Substitutions in an antibody Fv directed at a DUF2849 domain-containing protein

The target was a DUF2849 domain-containing protein: MKLLTGNDLASGDVTWWTGAGWSRHVEDAVDVGEHGEATAREEEAARRVNGPYVIDATDTPEGPRPAHIKDRIRALGPTVRPDLTLKPADPNAGSWVI

The starting Fv, with heavy chain (HC) and light chain (LC) each numbered sequentially: VH: QVQLQESGPGLVKPSETLSLTCTVSGFGDDEGVIHWVRQAPGKGLEWLGVILYNGSHHYNTPFTSRLTISVDTSKNQFSLKLSSVTAADTAVYYCARRRLSALLHWGQGTLVTVSS VL: EIVLTQSPDFQSVTPKEKVTITCRASQSVGTHLHWYQQKPDQSPKLLIKHASILMSGIPSRFSGSGSGTDFTLTINSLEAEDAATYYCQQDYTYLPTFGQGTKLEIK

Computed backbone of the complex, before any changes:
Amino acid sequence: MKLLTGNDLASGDVTWWTGAGWSRHVEDAVDVGEHGEATAREEEAARRVNGPYVIDATDTPEGPRPAHIKDRIRALGPTVRPDLTLKPADPNAGSWVI
Amino acid sequence: QVQLQESGPGLVKPSETLSLTCTVSGFGDDEGVIHWVRQAPGKGLEWLGVILYNGSHHYNTPFTSRLTISVDTSKNQFSLKLSSVTAADTAVYYCARRRLSALLHWGQGTLVTVSS
Amino acid sequence: EIVLTQSPDFQSVTPKEKVTITCRASQSVGTHLHWYQQKPDQSPKLLIKHASILMSGIPSRFSGSGSGTDFTLTINSLEAEDAATYYCQQDYTYLPTFGQGTKLEIK
Repeated sequence: MKLLTGNDLASGDVTWWTGAGWSRHVEDAVDVGEHGEATAREEEAARRVNGPYVIDATDTPEGPRPAHIKDRIRALGPTVRPDLTLKPADPNAGSWVI
Repeated sequence: QVQLQESGPGLVKPSETLSLTCTVSGFGDDEGVIHWVRQAPGKGLEWLGVILYNGSHHYNTPFTSRLTISVDTSKNQFSLKLSSVTAADTAVYYCARRRLSALLHWGQGTLVTVSS
Repeated sequence: EIVLTQSPDFQSVTPKEKVTITCRASQSVGTHLHWYQQKPDQSPKLLIKHASILMSGIPSRFSGSGSGTDFTLTINSLEAEDAATYYCQQDYTYLPTFGQGTKLEIK
């Protein structure tokens, strides 16, 4: 599967295309398939996202899992402060990344 | 644990506006992709639209002139309004959260009957 | 709009038999097809996502297959509690659609 990610223009937060808008949570992401690059260009041109790009991911029972560790780290949000991560109460957050 | 609950009047007169609320709990603040789906008695599922907590939304084409979906983030509440209703709008209305690539969490549904 | 056509509309089945339900899309949806179970007076329940990924907590007698336009839900060794209506749903486009449903009853 393919996910579309970028950064929110106002907050700088990592964001994921849901098919209907942008969400901070990778679990809300849609498989953009072959349309991801066109969606990225449209959303950037409309200034709804900063620096959008398509990534490879695997669809799992636990949700979309980005193929590369750098994108899995993006999906957690701030990783230097576990209390600020989007998965702070999940004891398996570290194993999900690896 | 995610919970969604629909509420609103069970009876609406023809030509009036149907108004429903979906209250969401068990999520972190200000998150979610919420869909509205309805089911006429004895019939199948019909997708109405989707909204994000930031207000981004998309409606099914036949409903674009009558449907309004909105969010009040201070209450974790999503609203649906369908104007100019007829008997054809009689249905069970569901809110559902898209998660893990599909509609994973569903409310219990609320029946709305359009009758004189 | 992508139309999903299920077959059959209705089937009366004997416990422990294998049941096959099909879903045909009017155009390719890749693997963007999901299966839901709805028991009487209940909300739909997600069984299978992306054609073949069984959701956590769903019995292993359920399986899904297919890609493109032709998809299949299989129940190996039907149980009495499997009496329900089953729906396929696509979200390949940002305009999701549902199949018309397949009702299974126990003989």

Every structure and effect described here was computed, and none was confirmed by experiment.

The first mutant was HC R98G + HC L100I. In CDR-H3, the arginine had hydrogen-bonded to the backbone of target D28 and A29 and rested against V30, while the leucine lay against target E27, E62 and G63, sharing a backbone hydrogen bond with E27. Against the starting template, predicted binding was far inferior. No reliable binding mode emerged; glycine may have left the loop too flexible.

HC S56L + HC R98V replaced the same arginine and a CDR-H2 serine that grazed target A20 and G21. In silico, affinity fell steeply, and the Fv could not be placed with certainty. Valine, short and branched near the backbone, perhaps filled the arginine's space poorly, though neither substitution was tested alone.

HC D30S + HC R99P altered a CDR-H1 aspartate near target R24.

Correction is needed to keep figures with their trials, so the text proper follows.

Substitutions in an antibody Fv directed at a DUF2849 domain-containing protein, continued

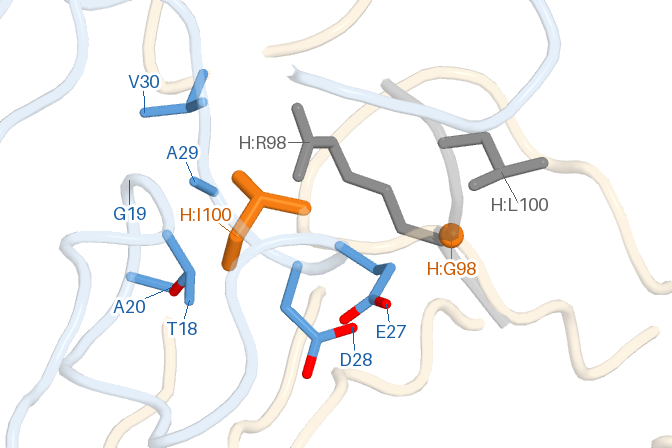
HC R98G + HC L100I overlaid on the template's pose near target E27, D28 and V30, with old side chains gray, new ones orange and target residues blue. Only one of the repeated predictions is pictured each time, with dashes for its possible hydrogen bonds; only those that persist from model to model count as bonds in the text.



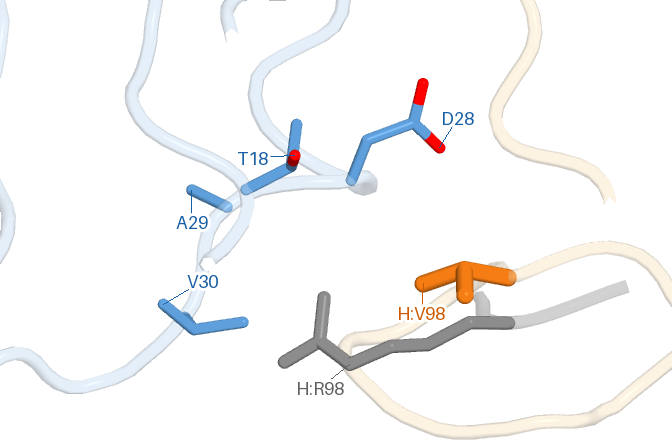
HC R98V beside target T18, D28, A29 and V30.

In HC D30S + HC R99P, the replaced arginine had formed a salt bridge with target E27. The pair made the modelled Fv bind much worse, leaving no dependable complex. Proline both removes the charge and restricts the backbone, and may have distorted CDR-H3.

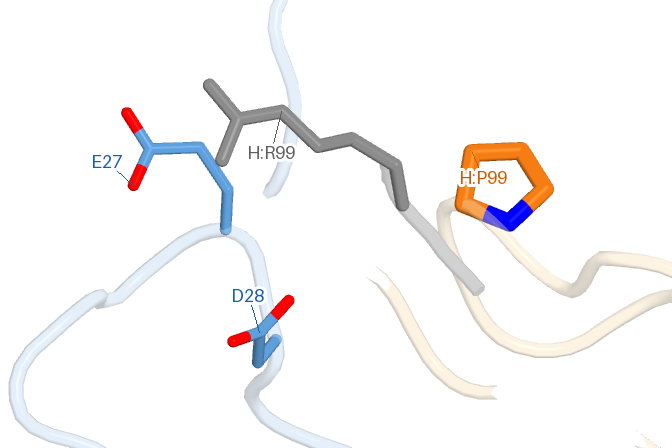
HC R99P beside target E27 and D28.

HC S56L + HC L100E changed the serine bordering target A20 and G21 and the leucine lying against target E27, E62 and G63. The predicted hold was far looser, with no settled orientation. A carboxylate between two target glutamates would probably be repelled.

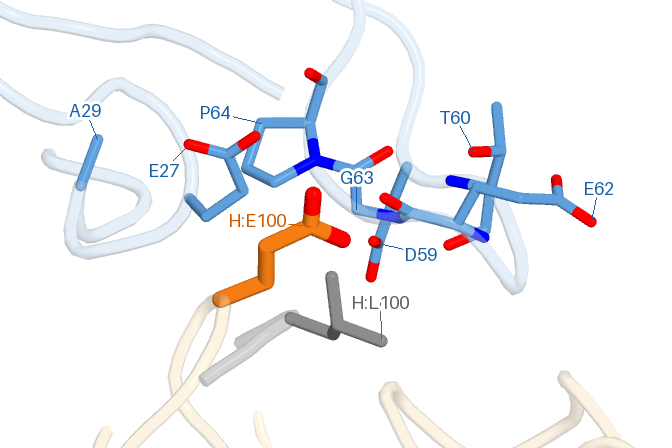
HC L100E overlaid on the template's pose near target E27, D59 and E62.

HC L100Y replaced that leucine alone. Afterward, the Fv was predicted to hold the target more tightly than the template did. Tyrosine covered the same three target residues, although the backbone bond to E27 was absent. Elsewhere, HC N54 gained a hydrogen bond to the backbone of target W22, and LC Y94 one to target T39. A broad ring plausibly fitted the glycine and the glutamate stems better. This mutant became the template.

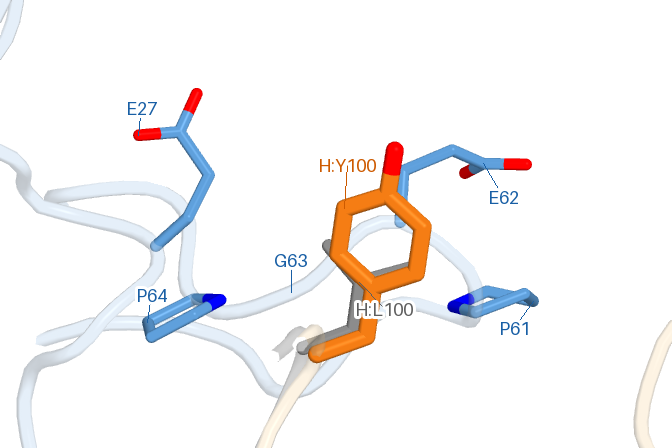
HC L100Y beside target E27, E62 and G63.

HC L52D + HC Y100A removed that ring together with a CDR-H2 leucine nestled against target T18, A20, G21 and W22. According to the prediction, the Fv became far worse at holding the target, and no trustworthy complex formed. Both substitutions sacrificed nonpolar surface, and aspartate is costly to bury, so either could have been responsible.

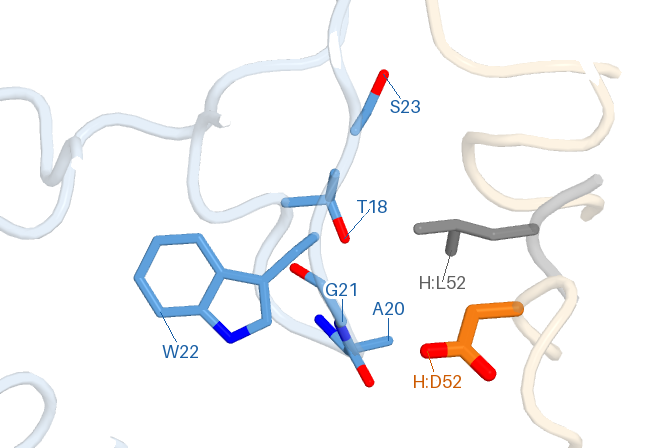
HC L52D beside target T18, A20, G21 and W22.

HC L52F + LC Y94F changed the same leucine and a CDR-L3 tyrosine that lay on target W17 and G19 and hydrogen-bonded to W17 and T39. Compared with the template, computed binding was far inferior, and the geometry was unresolved. Crowding at HC 52, loss of the tyrosine hydroxyl, or both may have contributed.

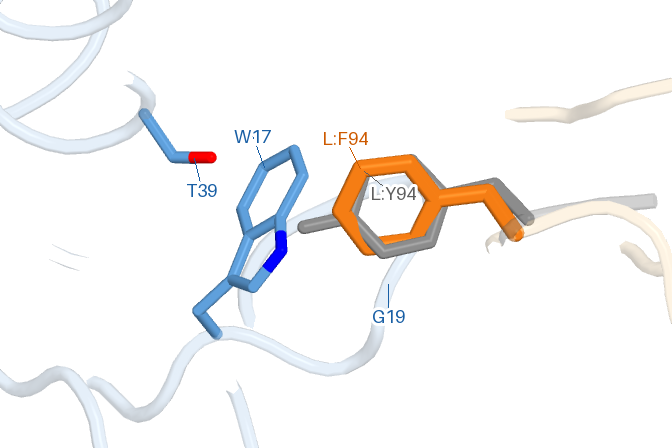
LC Y94F beside target W17, G19 and T39.

HC E31D shortened a CDR-H1 glutamate that touched and hydrogen-bonded to target H25. In silico, affinity fell. Aspartate still touched H25 but exchanged that bond for a salt bridge with target R24 and a bond to its backbone. The longer reach of glutamate was apparently worth more than the new pairing.

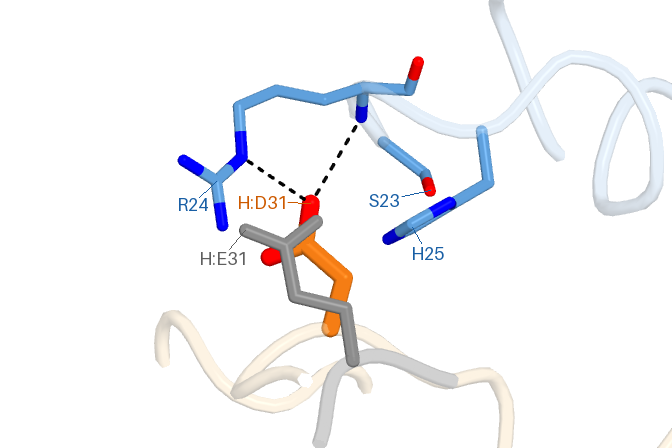
HC E31D beside target S23, R24 and H25.

HC R98L + LC V29I replaced the arginine, now bonded to the backbone of target T18 and D28, and a CDR-L1 valine without lasting target contact. The pair made the modelled Fv bind better. Leucine settled against target D28 and V30, while the isoleucine stayed out of the interface. HC R97 gained a salt bridge with target D28, and HC S101 a bond to the backbone of target A29. Arginine was thus dispensable, and leucine may have supplied packing that glycine and valine could not, although its contribution was not isolated. Both substitutions entered the template.

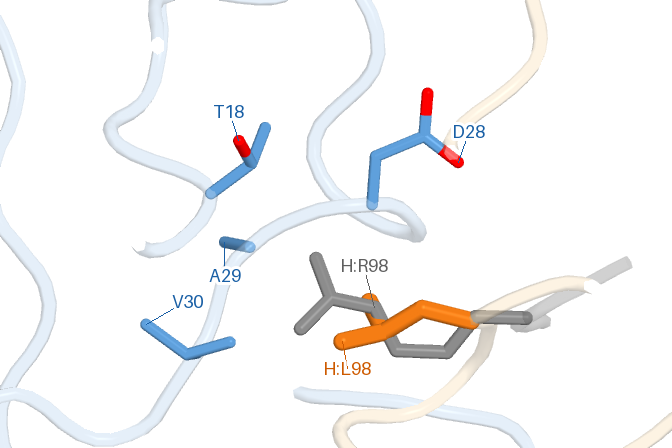
HC R98L beside target T18, D28, A29 and V30.

HC L52Y enlarged the leucine resting on target A20, G21 and W22. The predicted hold was much looser. Tyrosine contacted target W22 and S23 and hydrogen-bonded to both, but left A20 and G21. Close fit over these small residues seemed to matter more than added polar bonds.

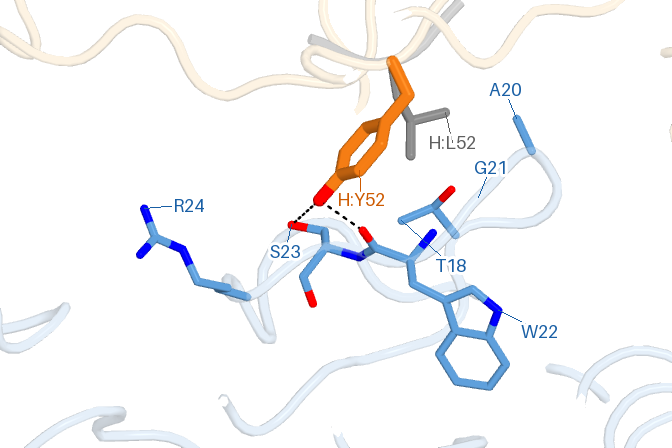
HC L52Y beside target A20, G21, W22 and S23.

HC R99G + LC S56E changed an arginine lying along target E27 and a CDR-L2 serine hydrogen-bonded to target E62. The resulting Fv was expected to hold far more loosely than the template, and it found no clear placement. Removing a positive charge and adding a negative one probably suited this acidic surface poorly.

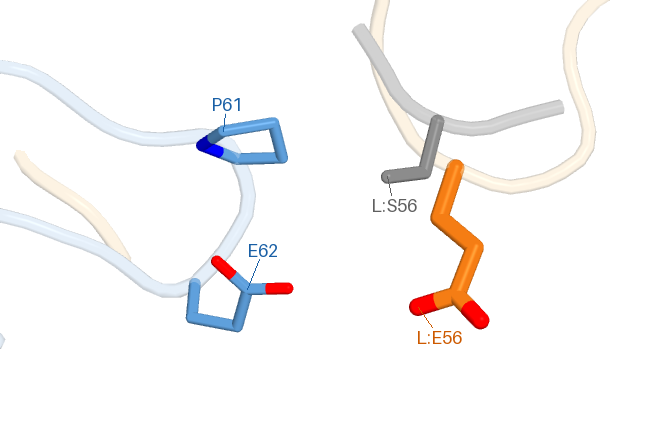
LC S56E beside target P61 and E62.

HC N54D + LC H32N replaced the asparagine bonded to the backbone of target W22 and a CDR-L1 histidine that leaned on target D31 and bonded to its backbone. The prediction made this Fv much worse at holding the target. HC D54 lost steady contact, while LC N32 kept the bond but not the packing. The bond from LC Y94 to target T39 also disappeared. Aspartate lacks asparagine's side-chain donor, which may explain part of the loss.

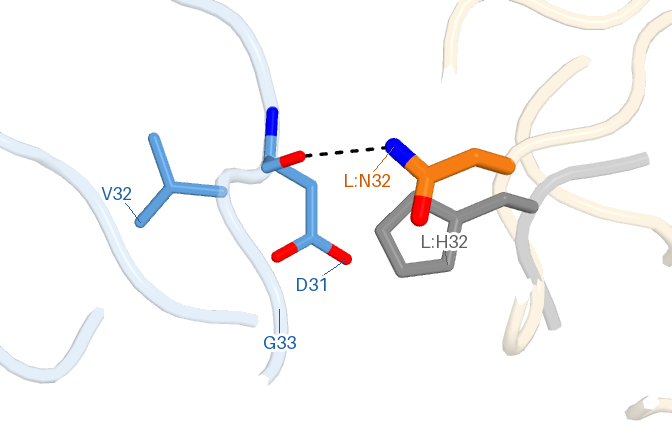
LC H32N beside target D31, V32 and G33.

HC E31D was then made in the newer template, where the glutamate touched target H25 and lay near the like charge of target D28. Predicted binding was far inferior. Aspartate again paired with target R24, but HC V33 lost contact with target D28, and LC Y92 its backbone bond to target H35. Engaging R24 may have shifted the Fv at the expense of other contacts.

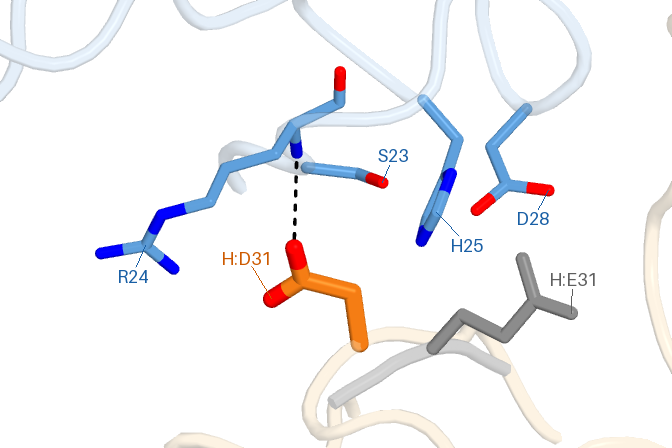
HC E31D beside target R24, H25 and D28.

LC H32R + LC H50P replaced two histidines that touched and hydrogen-bonded to target D31 and D59, respectively. In silico, affinity was about unchanged, and the template was retained. Arginine formed a salt bridge with D31, whereas proline scarcely reached D59, and nearby LC contacts with target T60 and P61 lapsed. Gain and loss may have cancelled.

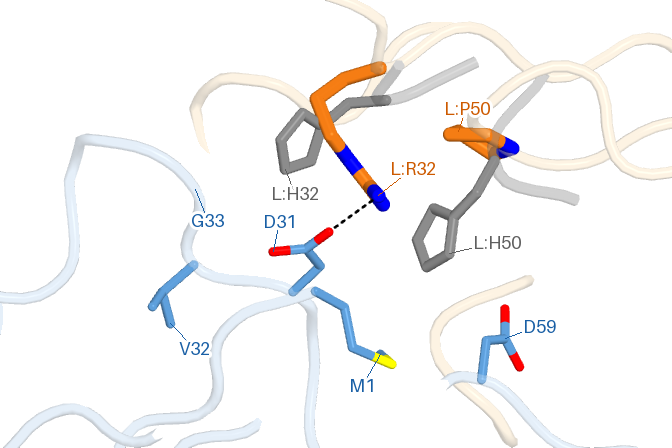
LC H32R + LC H50P beside target D31 and D59.

HC G32L + LC S56R changed a CDR-H1 glycine that skirted target D28 and the serine bonded to target E62. Together they made the modelled Fv bind worse. Arginine formed a salt bridge with E62, but leucine found no lasting contact, and HC R97 and HC L98 both lost their interactions with D28. Bulk at the glycine position possibly disturbed the neighboring CDR-H3.

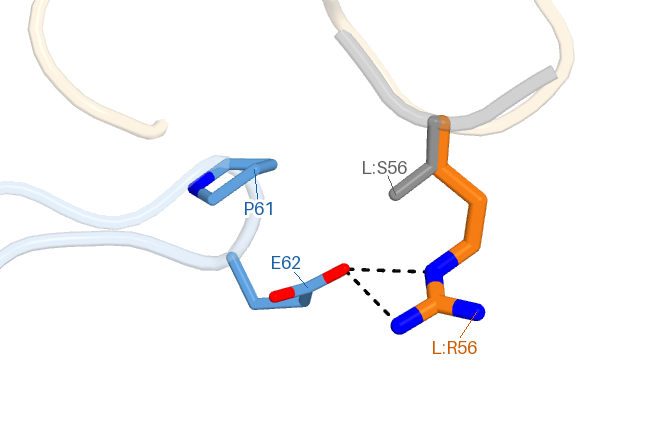
LC S56R beside target P61 and E62.

HC Y100F + LC T93N altered the tyrosine covering target E27, E62 and G63, by now backbone-bonded to E27, and a CDR-L3 threonine at the fringe of target H35. Afterward, the Fv was predicted to hold more tightly than the template, and both substitutions were kept. Each new residue preserved its predecessor's contacts, and LC Y94 gained contact with target V32. The hydroxyl at HC 100 appeared unnecessary, but the contacts did not clearly explain the gain.

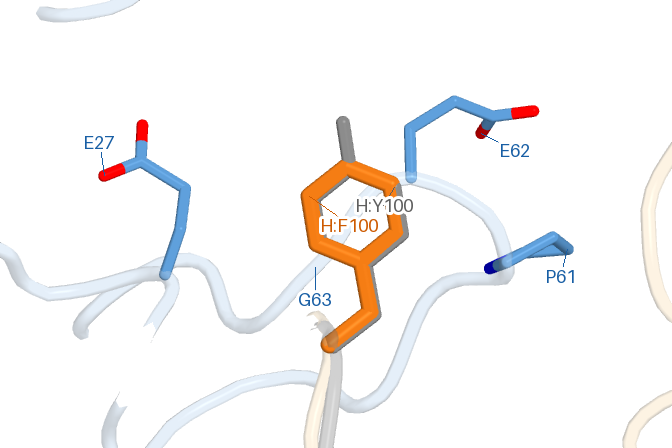
HC Y100F beside target E27, P61, E62 and G63.

The best design carried HC R98L + HC L100F + LC V29I + LC T93N and was predicted to bind far better than the start: VH: QVQLQESGPGLVKPSETLSLTCTVSGFGDDEGVIHWVRQAPGKGLEWLGVILYNGSHHYNTPFTSRLTISVDTSKNQFSLKLSSVTAADTAVYYCARLRFSALLHWGQGTLVTVSS VL: EIVLTQSPDFQSVTPKEKVTITCRASQSIGTHLHWYQQKPDQSPKLLIKHASILMSGIPSRFSGSGSGTDFTLTINSLEAEDAATYYCQQDYNYLPTFGQGTKLEIK

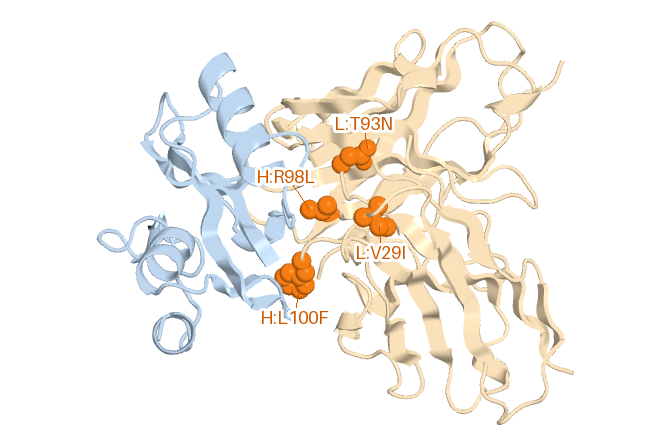
The final complex, with the target pale blue, the Fv pale orange and side chains differing from the start as orange spheres.

Overall, the predictions favored well-fitted nonpolar side chains on this acidic target: an aromatic ring at HC 100 over target E27, E62 and G63, leucine at HC 98 against target D28 and V30, and leucine at HC 52 over target A20, G21 and W22. Around these, they favored glutamate over aspartate at HC 31 and, on the evidence of paired substitutions only, retaining HC R99, HC N54 and LC Y94. They disfavored glycine or proline at the CDR-H3 positions tried, new acidic residues at the interface, and added bulk at HC 52 or possibly HC 32. An extra salt bridge or hydrogen bond brought no predicted benefit when it came with a poorer fit.